Q: What is the target, and where does the binder sit?

The target is a bacterial single-stranded DNA-binding protein: MLNKVMMTGRLTSEPVLTTEDDMRYCKFGIAVEQPKRRGIDTVGTDNFNCIAVEDNARAVNYLYSKGKQITFVGSLRKDANDSAVIVVEELHFSNKFTVKADVETGQIF

The starting design is an 81-residue minibinder: GIEELLKLIKEKGYLAMIQLDKEKIELTVTIENPSEEVEEKVREILKEILASNSEEEKEKLIEELEKHSYEKNVFIIVFSN

Structure prediction before any mutation:
């Protein structure tokens, strides 16, 4: 079934890599700006709880810190306390440069 | 080598991923918003890394990537399947 979240926001907490029961994970908060509303001078924010596991946990811990902007695709789930949590599935870079190399032939794309 | 690539990324403060697919034997480098100069330099460094084509150099590449897999601001992963 479809369950996808796509968002850009800023980390509200340091993304600390934790190991528990041989699983690595990284929990963090994300602050997402609300759309501007007519007649209101301030921009509100929504805060969400996020989690990344294994390779995504390492990626978030290695690449990001509190206050840094992050863009990702994930899914909306429930934690053990039946509270909403966003699971990171795919990180996205802005204006990315990608180069691939076939190690067997030495060809670079 | 790999150390030269990592030095370039860190000195300029870029976020980057370096991925090696051991089954395809494919190396992918992704950098967030680099300058054109950096793009050209990365291609040059990759050509140097891949110049040998020997099996010994391929195994050394895997070892180098795994050795540096815990560095901040760069996410390095070597995988199979």

A: The site combines the target's helical patch around Asp55 to Leu63 with its extended tail, from Leu91 to Phe109. The binder's second strand pairs with that tail, its second helix lies against it, and its third strand meets the helical patch. All structures and outcomes here are computed, and none comes from an experiment.

Q: What does the binder mutation E26L do?

A: It is predicted to stabilize the complex. On the second strand, Glu26 only grazes the target, whereas leucine rests against target Lys100 and Asp102. Closer packing and the removal of a negative charge near Asp102 probably help. This variant becomes the parent sequence, the best so far and the base for further mutations.

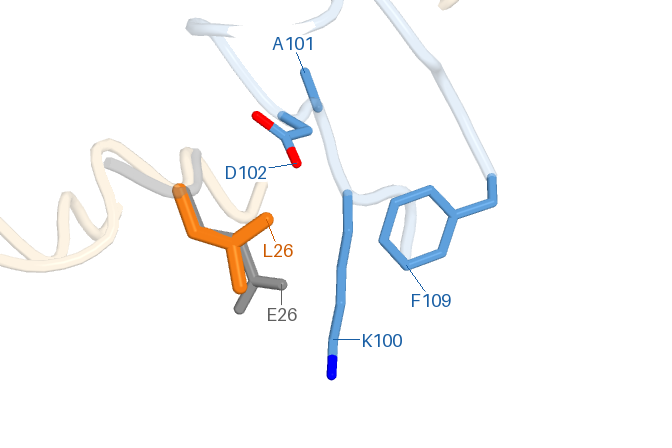
E26L beside target Lys100, Ala101, Asp102 and Phe109, with the old side chain gray, the new one orange and target residues blue. Here and below, any dashes link polar atoms that lie close in one sampled model; a bond that most other predictions lack is treated as absent in the text.

Q: What about E71Q?

A: It is predicted to be tolerated, without benefit, so the parent sequence stays. Either loop residue only brushes target Tyr62, which may explain why the charge matters little.

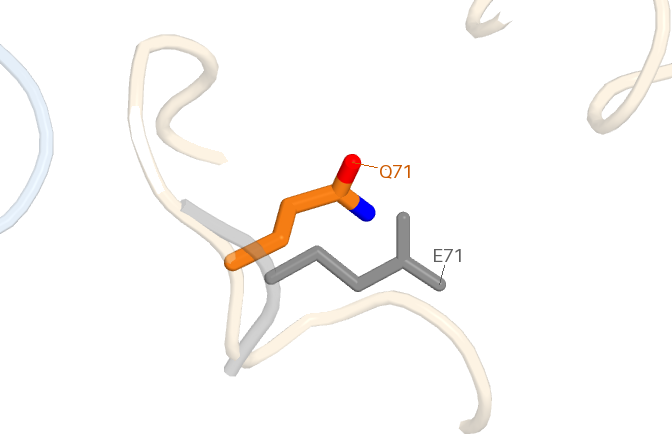
E71Q, with no target residue near enough to draw.

Q: How does L27V/E32Q/V74L fare?

A: This variant is computed to be unfavorable and is dropped. In the parent sequence, Leu27 pairs backbones with target Ala101, Glu32 contacts target Phe93 and Ser94, and Val74 hardly reaches the target. The variant cannot be placed reliably, leaving the cause unclear.

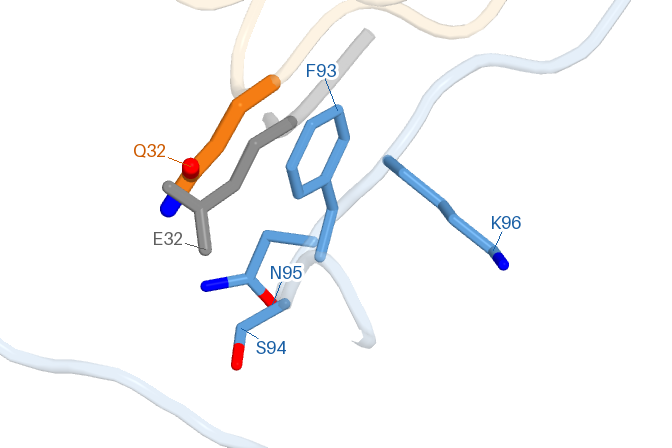
E32Q with target Phe93, Ser94, Asn95 and Lys96.

Q: And M17L/E32G/K58P?

A: It is predicted to destabilize the complex and is set aside. Besides Glu32, it replaces Met17, which touches target Leu91 and Phe93, and Lys58, which touches target Val103 and Glu104. Glycine may loosen the second strand and proline may disrupt the third helix, but no dependable structure emerges to check this.

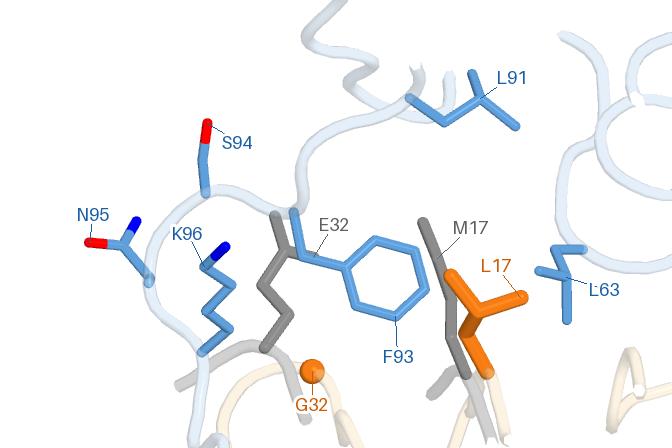
E32G/M17L with target Leu63, Leu91, Phe93 and Ser94.

Q: What happens with E39T/S69A?

A: The pair is computed to be neutral and is not kept. Threonine in the second helix preserves Glu39's contact with target Phe97. Binder loop residue 69 bonds to target Arg58 through its backbone, which alanine supplies just as serine does.

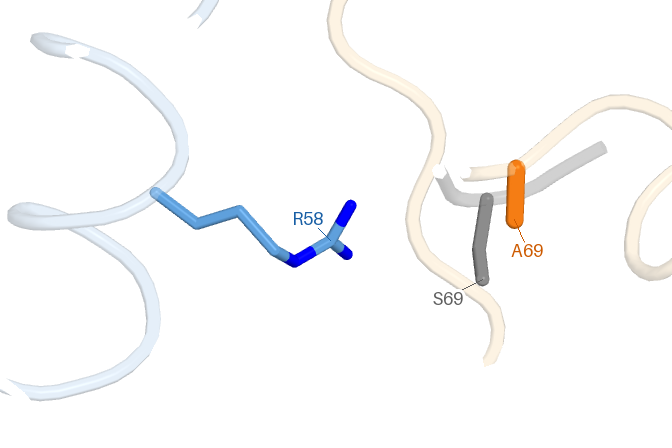
S69A with target Arg58.

Q: What comes of L27V/T28D/P34Y?

A: It is predicted to be severely damaging and is discarded. Binder Leu27, Thr28 and Pro34 line the target's tail, meeting Ala101, Lys100 and Phe97 respectively. The variant's placement is uncertain, and no single mutation can be blamed.

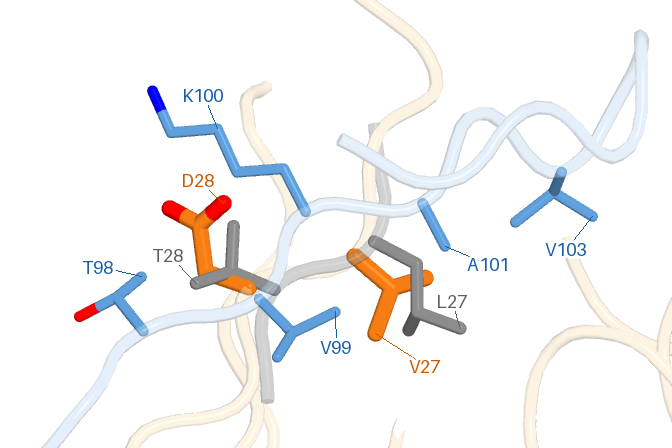
L27V/T28D with target Thr98, Val99, Lys100 and Ala101.

Q: How about I77K?

A: This is predicted to be advantageous and joins the parent sequence. On the third strand, Ile77 presses a nonpolar side chain against target Asp55. Lysine keeps that contact and adds a salt bridge, the likely source of the gain.

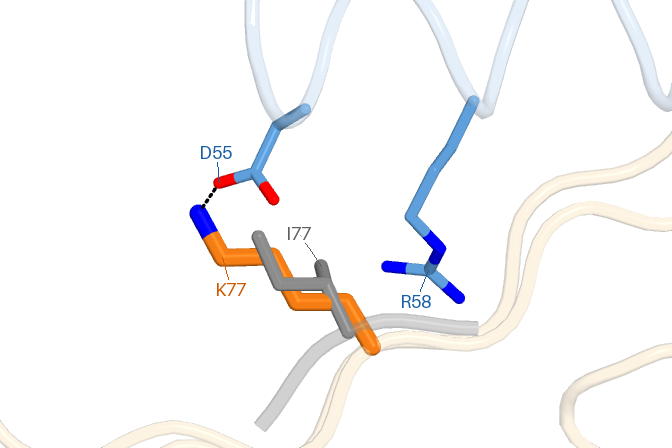
I77K with target Asp55 and Arg58.

Q: What does I31F/N33S do?

A: It is predicted to destabilize the complex greatly and is rejected. Both new side chains lean on target Phe97, while binder Arg43 loses it. Ser33 also lacks Asn33's backbone bond to target Ser94 and its packing against target Asn95. Crowding may disturb this end of the strand pairing, though neither mutation is isolated.

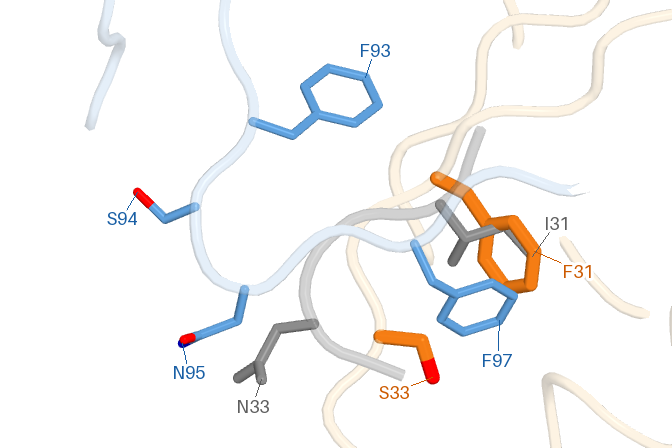
I31F/N33S with target Phe93, Ser94, Asn95 and Phe97.

Q: And V29Y?

A: The mutation is computed to be strongly unfavorable, so valine stays. Binder Val29 pairs backbones with target Val99 midway along the second strand. Tyrosine may be too bulky there, but the variant has no trustworthy modelled arrangement.

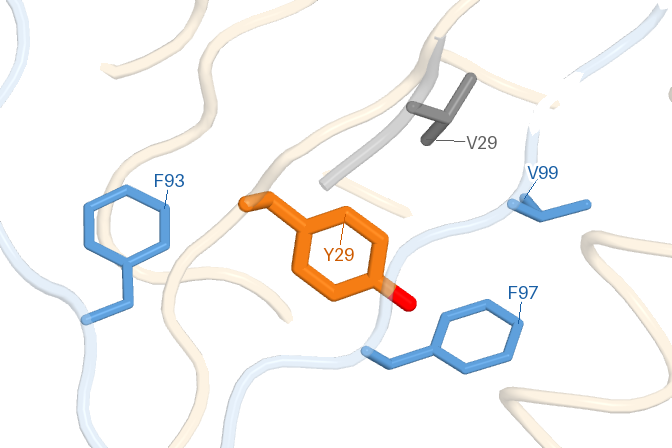
V29Y laid onto the parent sequence's pose, with target Phe93, Phe97 and Val99.

Q: What about A16M/I31Y?

A: It is predicted to be very damaging and is not carried forward. Binder Ala16 scarcely touches the target, while Ile31 pairs backbones with target Phe97. Both mutations add bulk that might strain the binder's sheet, although the new contacts cannot be reliably modelled.

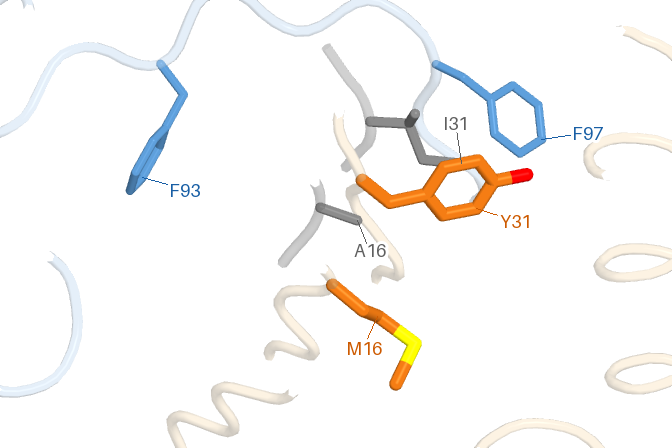
I31Y/A16M with target Phe93 and Phe97.

Q: How does I25M/N33D fare?

A: Computed to be favorable, it becomes the parent sequence. Like the residues they replace, Met25 contacts target Val103 and Glu104, and Asp33 pairs backbones with target Ser94 and Asn95. Binder Lys58 regains packing against target Glu104, though binder Glu55 brings a like charge near it. These contacts do not clearly explain the gain.

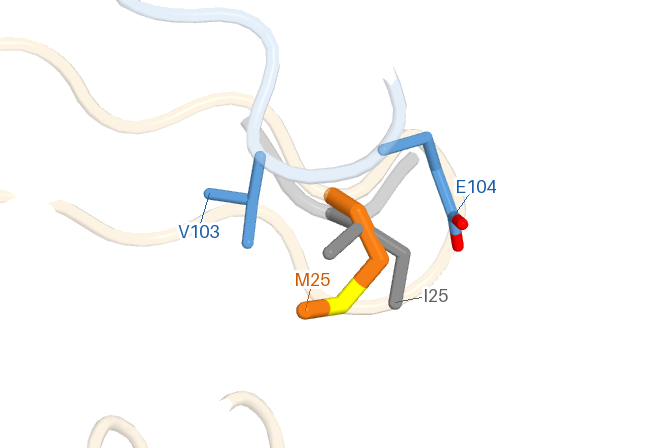
I25M with target Val103 and Glu104.

Q: What does E71Q do in this background?

A: Again it is predicted to be tolerated, and the parent sequence is unchanged. The residue still only skims target Tyr62, which gains contact with binder Tyr70 and Phe75 and loses it with binder Lys72.

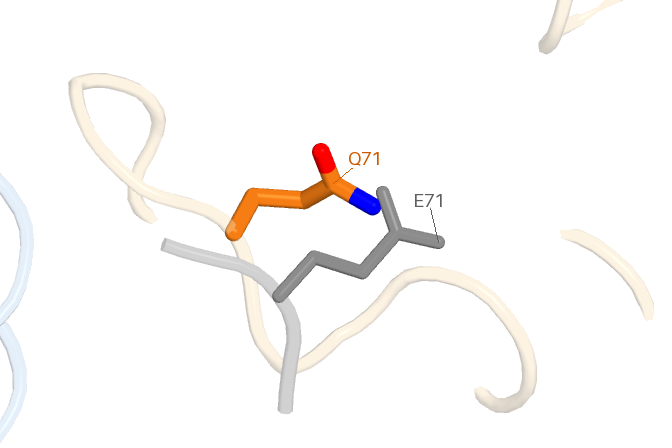
E71Q, with no target residue within drawing range.

Q: And I76E?

A: It is predicted to destabilize the complex sharply, so isoleucine stays. Ile76's backbone hydrogen bond to target Arg58 disappears, and binder Leu15 and Met17 lose some target contacts. Since glutamate has the same backbone, its charged side chain may act indirectly, unsettling the third strand.

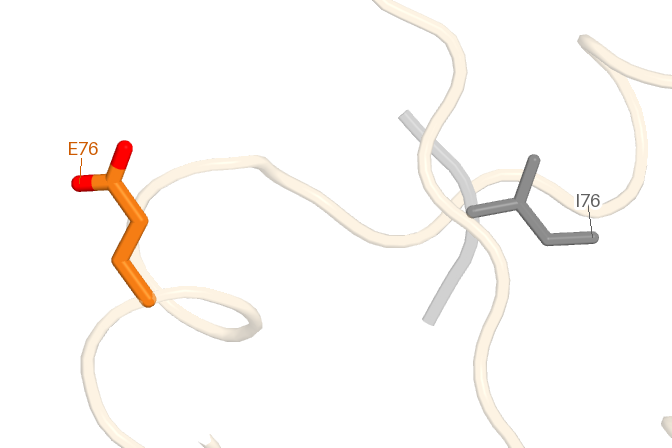
I76E, with the old binder laid onto the new pose and no target residue near enough to draw.

Q: What happens with K47Q/L50G/K77H?

A: The combination is computed to be unfavorable and is dropped. Gln47 retains contact with target Ile108, but glycine gives up most of Leu50's packing against target Ala101, Val103 and Gly106. His77 offers target Asp55 a hydrogen bond in place of the salt bridge. Either loss could contribute.

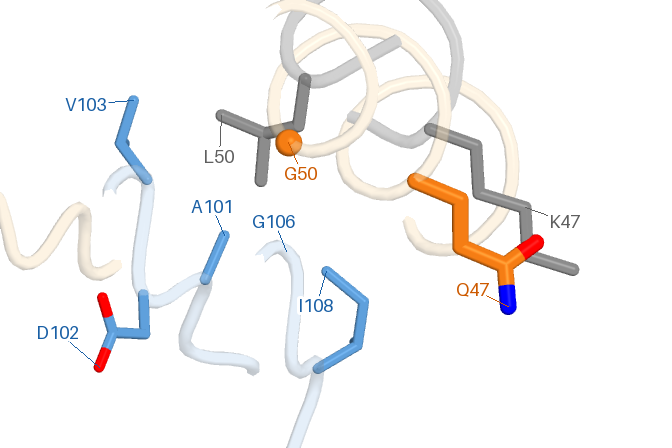
L50G/K47Q with target Ala101, Val103, Gly106 and Ile108.

Q: How about M25W/I31Y?

A: It is predicted to be highly damaging and is discarded. Trp25 keeps methionine's contacts and Tyr31 adds packing against target Phe97, but binder Glu32 and Asp33 lose contacts at target Ser94 and Asn95. This echoes I31F/N33S, casting suspicion on a ring at position 31 without isolating it.

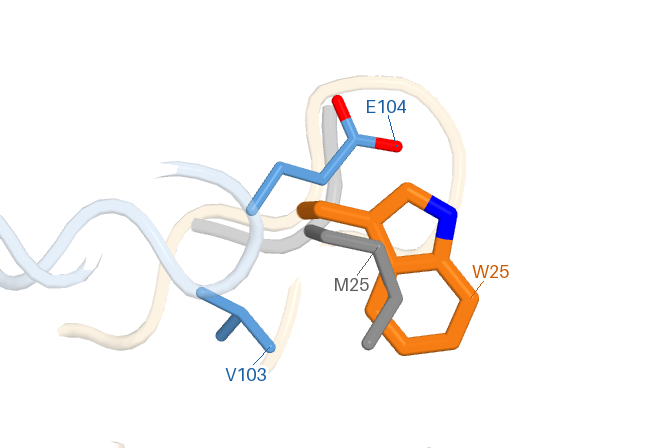
M25W with target Val103 and Glu104.

Q: What does V38A/R43N/E71Q do?

A: It is predicted to stabilize the complex and becomes the parent sequence. In the second helix, residue 38 has no lasting target contact in either form, and Asn43 only grazes target Phe97, against which arginine rests. Binder Tyr70 and Phe75 gain contact with target Tyr62, but they also do so with the neutral E71Q alone. The contacts leave this gain unexplained.

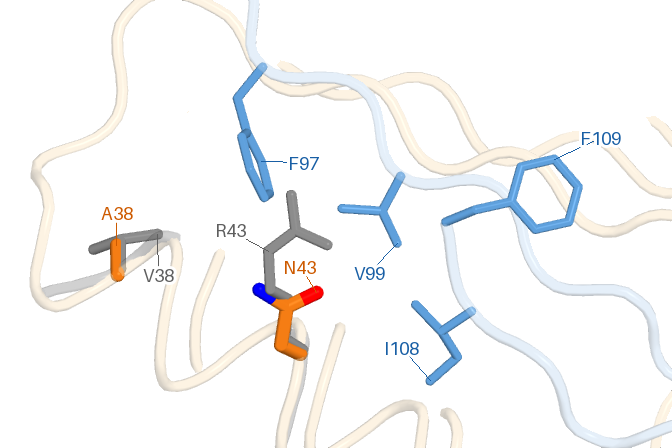
R43N/V38A with target Phe97, Val99, Ile108 and Phe109.

Q: And E39Y?

A: It is computed to be unfavorable, so glutamate stays. Tyrosine reaches target Val99 as well as Phe97, but binder Glu32 and Asp33 lose their hydrogen bonds to target Ser94. Given that the smaller threonine is tolerated in E39T/S69A, the ring may be displacing the neighboring strand end.

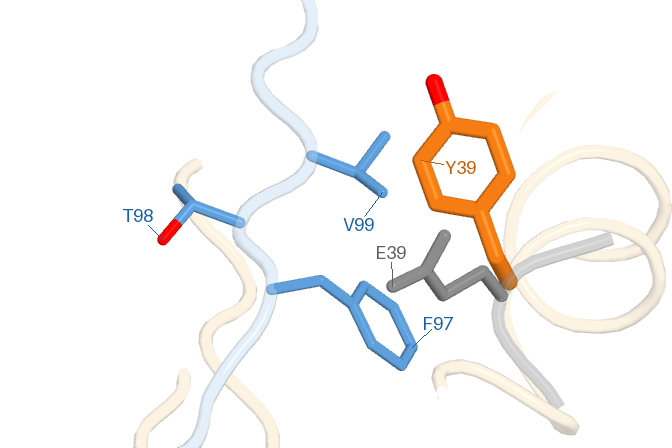
E39Y with target Phe97, Thr98 and Val99.

Q: Which design is best overall?

A: The one carrying I25M/E26L/N33D/V38A/R43N/E71Q/I77K, which is computed to be far more favorable than the start and has a confidently modelled interface.

Its sequence is: GIEELLKLIKEKGYLAMIQLDKEKMLLTVTIEDPSEEAEEKVNEILKEILASNSEEEKEKLIEELEKHSYQKNVFIKVFSN

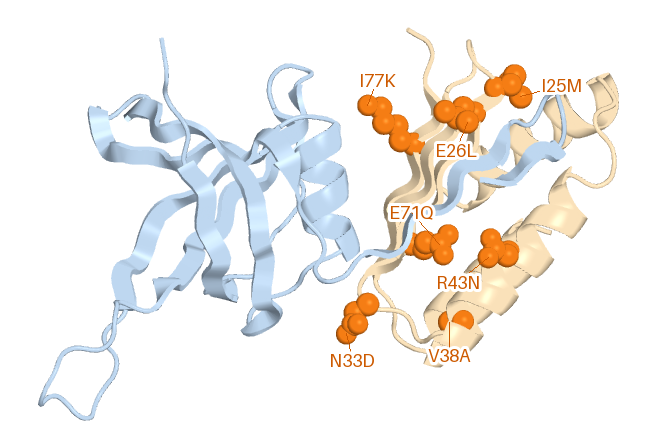
The whole final complex, with the target pale blue, the binder pale orange and side chains that differ from the start as orange spheres.

Q: What does this target want from a binder?

A: The predictions favor backbone pairing between binder residues 25 to 33 and the target's tail, with leucine at 26 against target Lys100 and Asp102. Nonpolar binder residues Val42, Leu46 and Leu50 cover target Phe97, Val99, Ala101 and Val103. Binder Leu15, Met17 and Phe75 gather around target Leu63, while lysines at 58 and 77 complement target Glu104 and Asp55.

They disfavor tyrosine at binder positions 29 and 39 and glutamate at 76. Aromatic residues at 31 and glycine at 50 also look risky, though they appear only in combinations. Extra packing around target Phe97 is not predicted to pay when the hydrogen bonding to target Ser94 suffers.